The target is a bacterial PIN domain-containing protein: MRILFDTNVLLDALLARAPHQHNAVRLLDAVETGRLEGCLAATTLTTLAYFLERAYGPAQTRDDLAHLLRRFEVLPVTRQTIEAALGAGWKDFEDAVLHEAARLADADSLVTRNAPDFRAATLSVYTPAELLAALA

The starting binder is a nanobody, numbered sequentially along its chain: QVQLQESGGGLVQAGGSLRLSCAASGSTLSKYIHGWYRQAPGKQRELVAHSYAEDLFDYADSVKGRFTISRDNAKNTVYLQMNSLKPEDTAVYYCNANRRRGPYGFEQYWGQGTQVTVSS

All structures here are predictions, and each mutation's effect on binding is computed from them rather than measured.

## Round 1

I33L/D58E/P103L ranks higher than the starting design. In the binder's CDR3, Pro103 only grazes the target, whereas leucine reaches out to rest against the target's Asp64 and His67. In CDR1, Leu33 keeps target Tyr56 and trades Ala55 for Leu15, a good hydrophobic match. In CDR2, Glu58 preserves the salt bridge to target Arg17. Better nonpolar contact may explain the gain, though no mutation can be credited alone. All three carry forward.

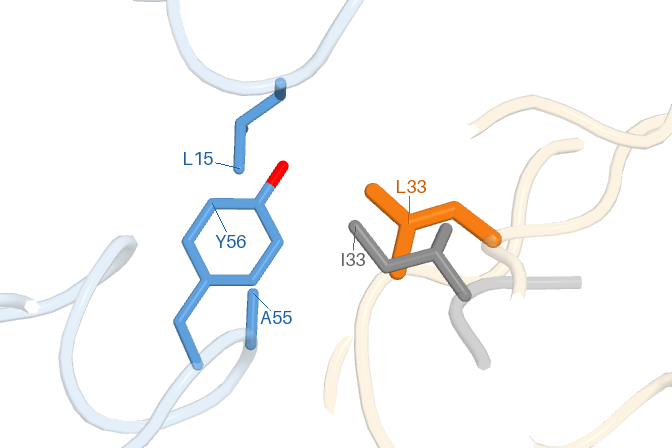
I33L beside target Leu15, Ala55 and Tyr56, with the old side chain gray, the new one orange and target residues blue. Here and below, any dashes link polar atoms that lie close in one sampled model; the discussion ignores those that don't recur across predictions.

## Round 2

With Y52L/L56F/R100Q, predicted affinity is lower than for the best design so far. The binder's Arg100 forms a salt bridge with target Asp64 and a hydrogen bond to the backbone of Leu14. Neutral glutamine still hydrogen-bonds to Asp64 but gives up the charge pairing and the backbone bond, a plausible cost. In CDR2, Leu52 exchanges target Arg17 for Phe51, and Phe56 loses touch with target Arg54.

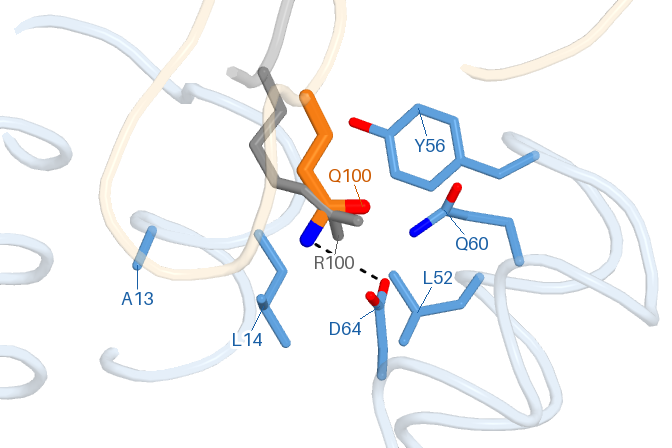
R100Q among target residues including Leu14, Tyr56 and Asp64.

## Round 3

D55K/R100D/Q108L ranks far lower, and the prediction cannot place the binder reliably. The old contacts suggest why. The binder's Asp55 pairs with target Arg54, and its Arg100 with target Asp64, so reversing both charges would set like against like. Leucine also cannot replace the hydrogen bond from the binder's Gln108 to target Gln21.

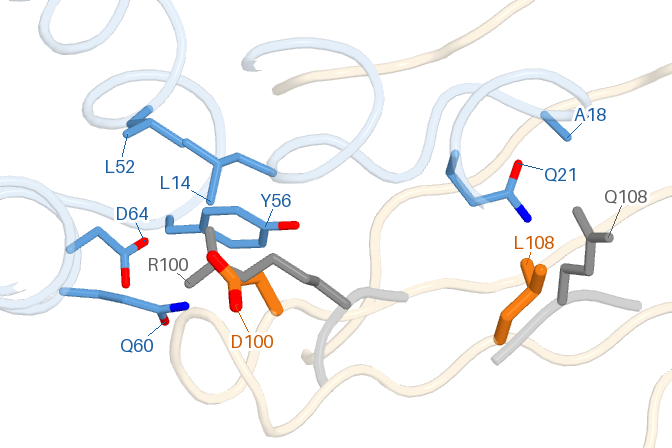
R100D and Q108L with target residues including Gln21, Tyr56 and Asp64.

## Round 4

Y52F/D55N/L56Y underperforms the best design so far in silico. Phe52 keeps the tyrosine's contacts with target Leu15 and Arg17, so the cost probably lies elsewhere in CDR2. Uncharged Asn55 merely brushes target Arg54, losing the salt bridge and backbone hydrogen bond. The binder's Leu56 lies against target Tyr50, Phe51 and Arg54, but the larger tyrosine retains only Phe51.

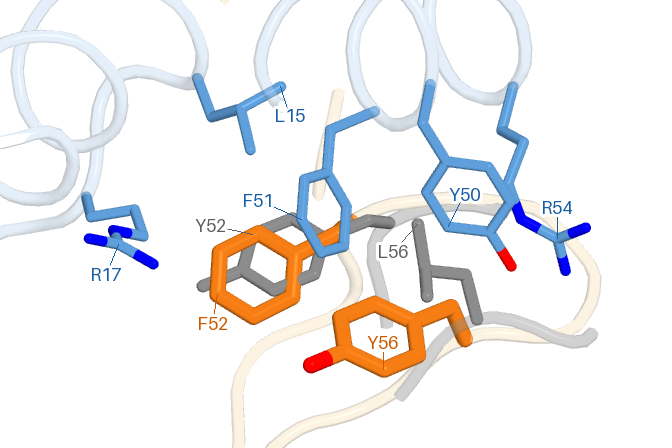
Y52F and L56Y near target Leu15, Arg17, Tyr50, Phe51 and Arg54.

## Round 5

D55E/E58D/F106S leaves predicted binding about the same and is not kept. Glu55 lets go of target Arg54, while Asp58 still pairs with target Arg17. In CDR3, Ser106 replaces the ring's contacts with target Gln21, His22 and Val25 by a hydrogen bond to Gln21. The binder's Tyr52 and Tyr104 gain contacts that may compensate. Either way, the Arg54 salt bridge appears dispensable in this setting.

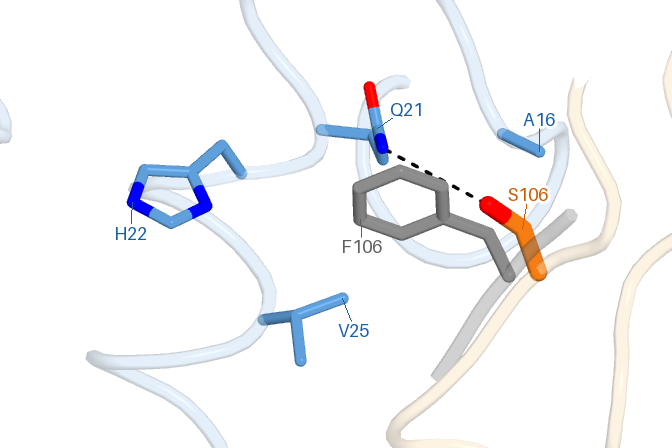
F106S beside target Ala16, Gln21, His22 and Val25.

## Round 6

For H34V/Y52P/N98K, predicted affinity is higher. In CDR3, Asn98 simply touches target Ala16, while the longer lysine donates a hydrogen bond to its backbone. Pro52 keeps target Leu15 but releases Arg17, which the binder's His50 and Glu58 now lean against. Position 34 in CDR1 makes no lasting contact before or after. The whole pose shifts, so the gain may reflect a new seating as much as any one bond. All three mutations are kept.

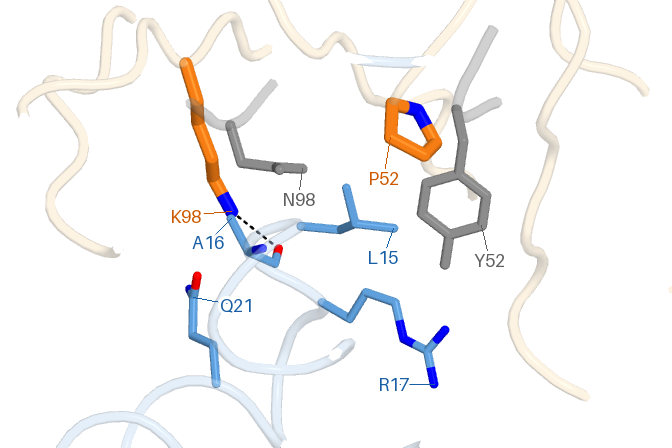
Y52P and N98K with target Leu15, Ala16, Arg17 and Gln21.

## Round 7

L56V/R100S/Y104R ranks far below the new best design so far, with no dependable binding pose. The binder's Tyr104 normally covers target Ala13, Val25 and Leu28, a nonpolar patch that should suit a ring better than a charged arginine. Ser100 cannot form the salt bridge to target Asp64, and Val56 has less reach toward target Phe51 and Arg54. Any of these could contribute.

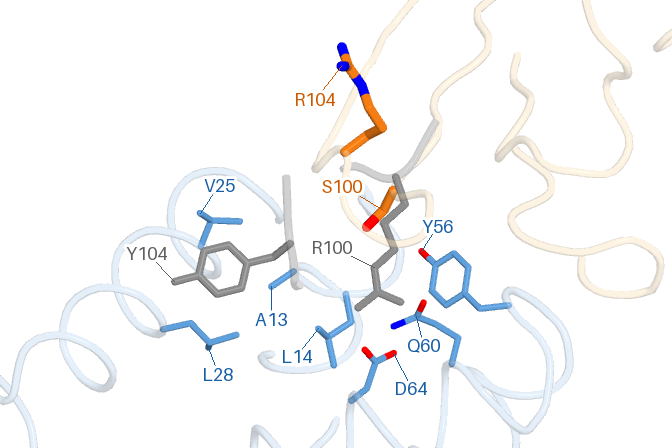
Y104R and R100S laid onto the earlier design's pose, near target Val25, Leu28, Tyr56 and Asp64.

## Round 8

D55Q/L103A/F106L also underperforms by a wide margin in silico, and no trustworthy complex emerges. Gln55 removes the charge facing target Arg54. Ala103 cuts back a side chain that spans target Leu14, Asp64 and His67, and Leu106 replaces the ring beside target Ala16. Disturbing both loops at once may be too much, but the cause cannot be pinned down.

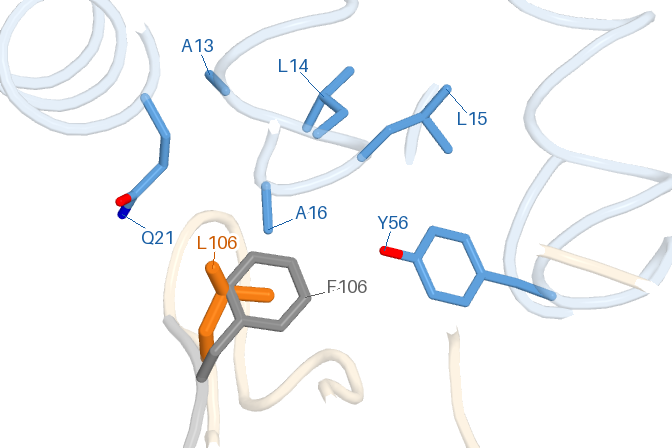
F106L among target residues including Leu14, Ala16 and Gln21.

## Round 9

G105L alone makes predicted binding stronger and is carried forward. Neither glycine nor leucine at this CDR3 position has a steady contact with the target. Instead, the neighboring Tyr104 gains a hydrogen bond to target Asp29, and the binder's Ala53 reaches target Ala55. Glycine allows unusual backbone freedom, so replacing it may favor a loop shape that presents other side chains better.

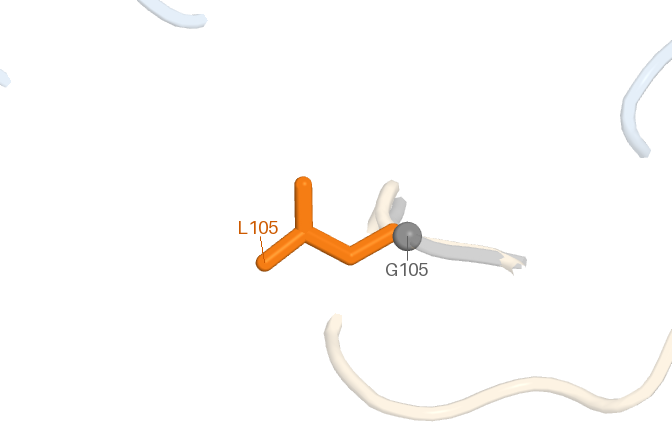
G105L, with no target residue close enough to be drawn.

## Round 10

Predicted affinity is far lower with A53L/K98R/L103F. Each larger side chain gains something: Leu53 reaches target Phe51, Arg98 adds a hydrogen bond to target Gln21, and Phe103 reaches target Leu68. Yet the binder's Leu33 loses target Tyr56, and its Asp55 and Leu56 no longer nestle against Arg54. The added bulk may push neighbors out of place, so judge a mutation by the whole interface.

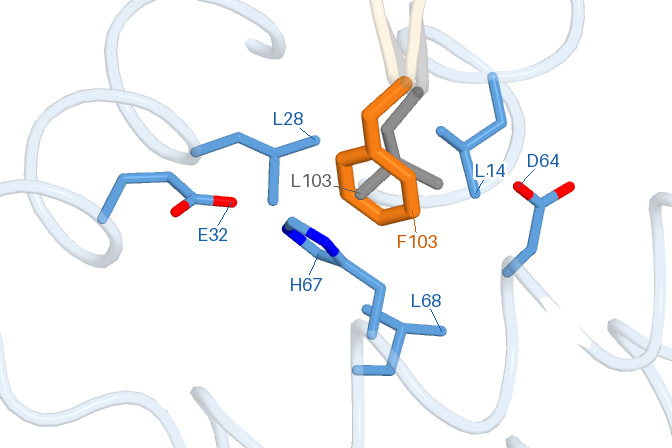
L103F near target residues including Leu14, Asp64, His67 and Leu68.

## Round 11

P52H/Y104L/F106M ranks much lower than the best design so far. Leu104 still touches target Leu28 and Asp29, but loses Ala13, Val25 and the hydrogen bond to Asp29. Hydrophobicity alone seems a poor substitute for the tyrosine's broad ring. Met106 keeps target Ala16, and His52 adds target Arg17 as the binder's His50 loses it, making position 104 the likeliest source of the drop.

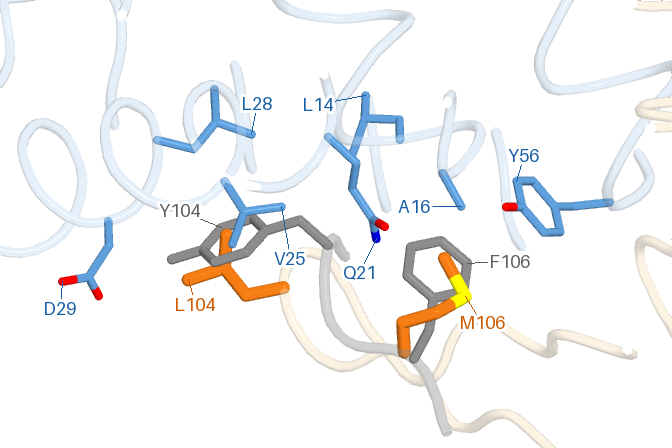
Y104L and F106M with target residues including Ala16, Val25, Leu28 and Asp29.

## Round 12

E58L/K98L/Y104N gives much weaker predicted binding. Asn104 preserves a hydrogen bond to target Asp29 but abandons the nonpolar patch, suggesting that this bond cannot stand in for the ring. The two leucines stay beside target Arg17 and Ala16, but Leu58 cannot make the salt bridge, nor Leu98 the lysine's hydrogen bond. These losses probably share the blame.

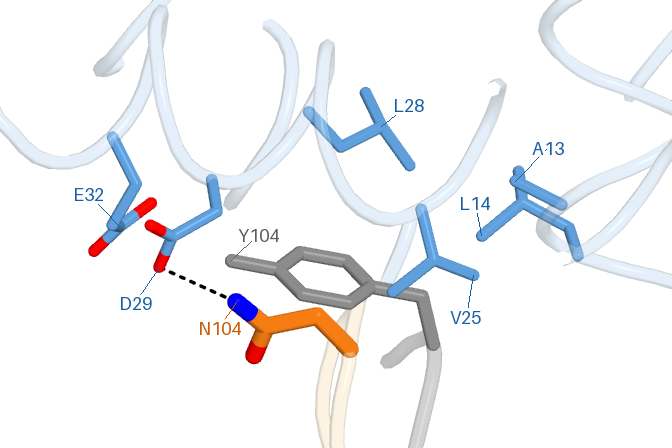
Y104N near target residues including Ala13, Val25, Leu28 and Asp29.

## Round 13

L33F/E58D/L103G ranks about level with the best design so far and is set aside. Phe33 keeps target Leu15 and Tyr56 while extending to Ala16 and Ala55, and the binder's His50 gains a hydrogen bond to the Ala16 backbone. Meanwhile, the shorter Asp58 loses the salt bridge to target Arg17, and Gly103 gives up all of the leucine's contacts. Gains and losses may be cancelling.

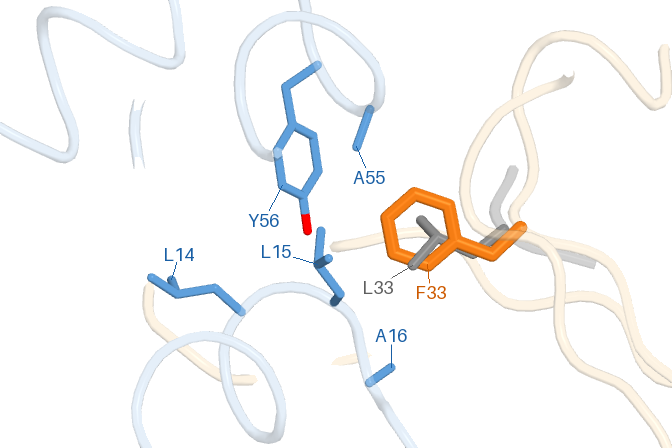
L33F among target Leu14, Leu15, Ala16, Ala55 and Tyr56.

## Round 14

A53G/D55G/L56F underperforms heavily in silico. Gly53 makes only glancing contact with target Arg54 and Ala55, and Gly55 loses the salt bridge to Arg54. Phe56 meets the same target residues as leucine does, Phe51 and Arg54. Besides removing contacts, two nearby glycines may leave CDR2 too flexible to sit well against this helix.

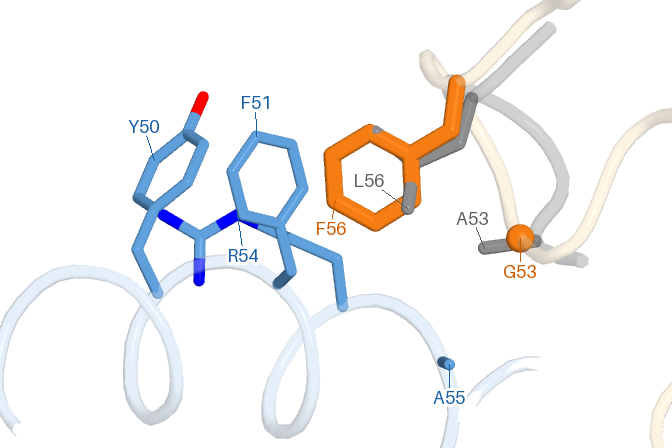
L56F and A53G beside target Tyr50, Phe51, Arg54 and Ala55.

## Round 15

With K98S/Y104M/F106L, predicted affinity is far lower. Short Ser98 scarcely reaches target Ala16 and loses the hydrogen bond to its backbone. Met104 touches target Leu28, Asp29 and Glu32, but leaves Ala13 and Val25 and forfeits the bond to Asp29. Leu106 keeps Ala16 and adds Gln21, so the visible losses again point toward binder positions 98 and 104.

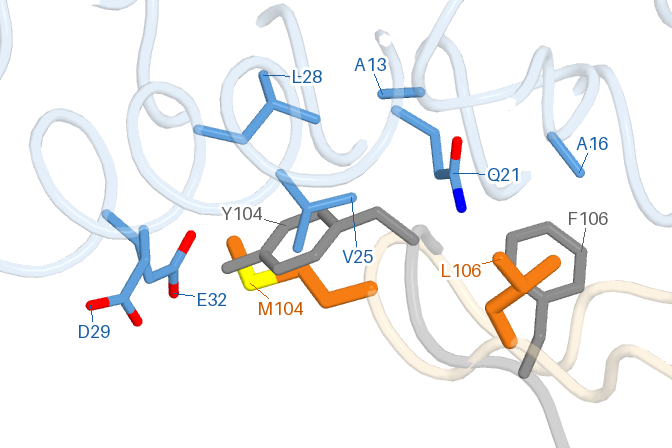
Y104M and F106L with target residues including Ala16, Gln21, Val25 and Leu28.

## Round 16

P52Y/L56F/E58D ranks lower. Restoring Tyr52 regains target Arg17, and Phe56 spreads onto target Leu15 and Ala55. However, the binder's His50 loses Arg17, its Ala53 leaves target Arg54 and Ala55, and Asp58 has no lasting contact. As in round 10, larger side chains seem to gain at their neighbors' expense.

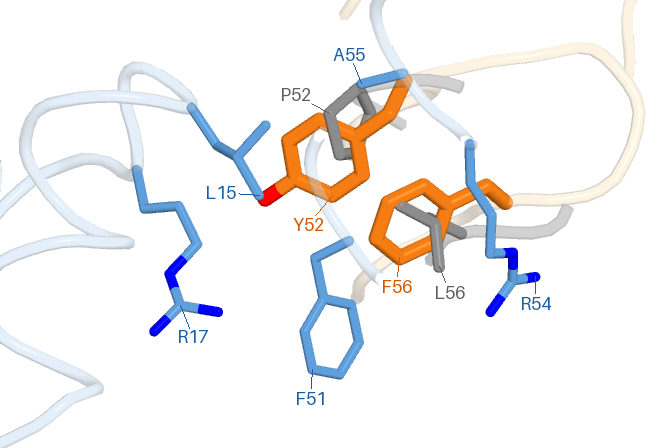
L56F and P52Y near target Leu15, Arg17, Phe51, Arg54 and Ala55.

## Round 17

L33F/E58D/R99L outperforms the best design so far in silico and is kept. Phe33 again spans target Leu15, Ala16, Ala55 and Tyr56, and the binder's His50 bonds to the Ala16 backbone. Asp58 loses the Arg17 salt bridge, and Tyr104 its bond to target Asp29. Position 99 in CDR3 makes no steady contact as either residue, though adjacent Arg100 now reaches target Gln60. Compared with round 13, this variant retains Leu103 and adds Leu99, and either difference could explain its higher rank.

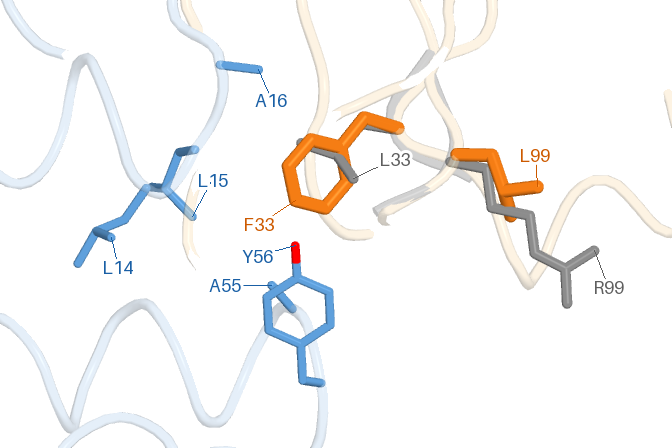
L33F and R99L, with target Leu14, Leu15, Ala16, Ala55 and Tyr56.

## What the target wants

The round 17 design is the best overall, ranking far above the start with a confidently predicted interface. It carries I33F/H34V/Y52P/N98K/R99L/P103L/G105L, with position 58 back at aspartate.

Its sequence is: QVQLQESGGGLVQAGGSLRLSCAASGSTLSKYFVGWYRQAPGKQRELVAHSPAEDLFDYADSVKGRFTISRDNAKNTVYLQMNSLKPEDTAVYYCNAKLRRGLYLFEQYWGQGTQVTVSS

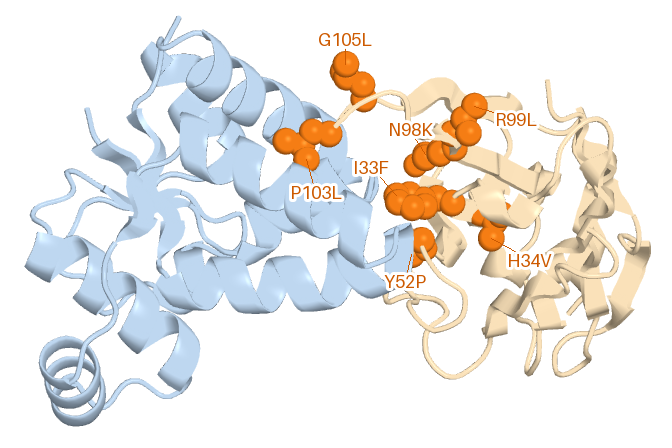
The final complex, with the target pale blue, the binder pale orange and side chains that differ from the start as orange spheres.

The predictions favor nonpolar cover for the target's helical patches. The binder's Tyr104 lies over Ala13, Val25 and Leu28, and every variant replacing it ranks far lower, though always alongside other mutations. Phe33 bridges target Leu15 and Tyr56, while Leu103 and Phe106 meet target Leu14. In CDR2, compact Pro52, Ala53 and Leu56 suit the surface formed by target Leu15, Phe51 and Arg54.

Among polar contacts, the predictions favor the binder's Arg100 opposite target Asp64, with Lys98 and His50 bonding to the backbone around target Ala16. Asp55 complements target Arg54, although that pairing can be lost without a net penalty, and the final design does without the salt bridge to Arg17. Leucine is favored at binder position 105 despite making no steady contact.

The modelled results argue against reversing the paired charges, replacing Arg100, Lys98 or Tyr104, putting an aromatic ring at binder position 56, loosening CDR2 with glycines, or enlarging several interface side chains at once.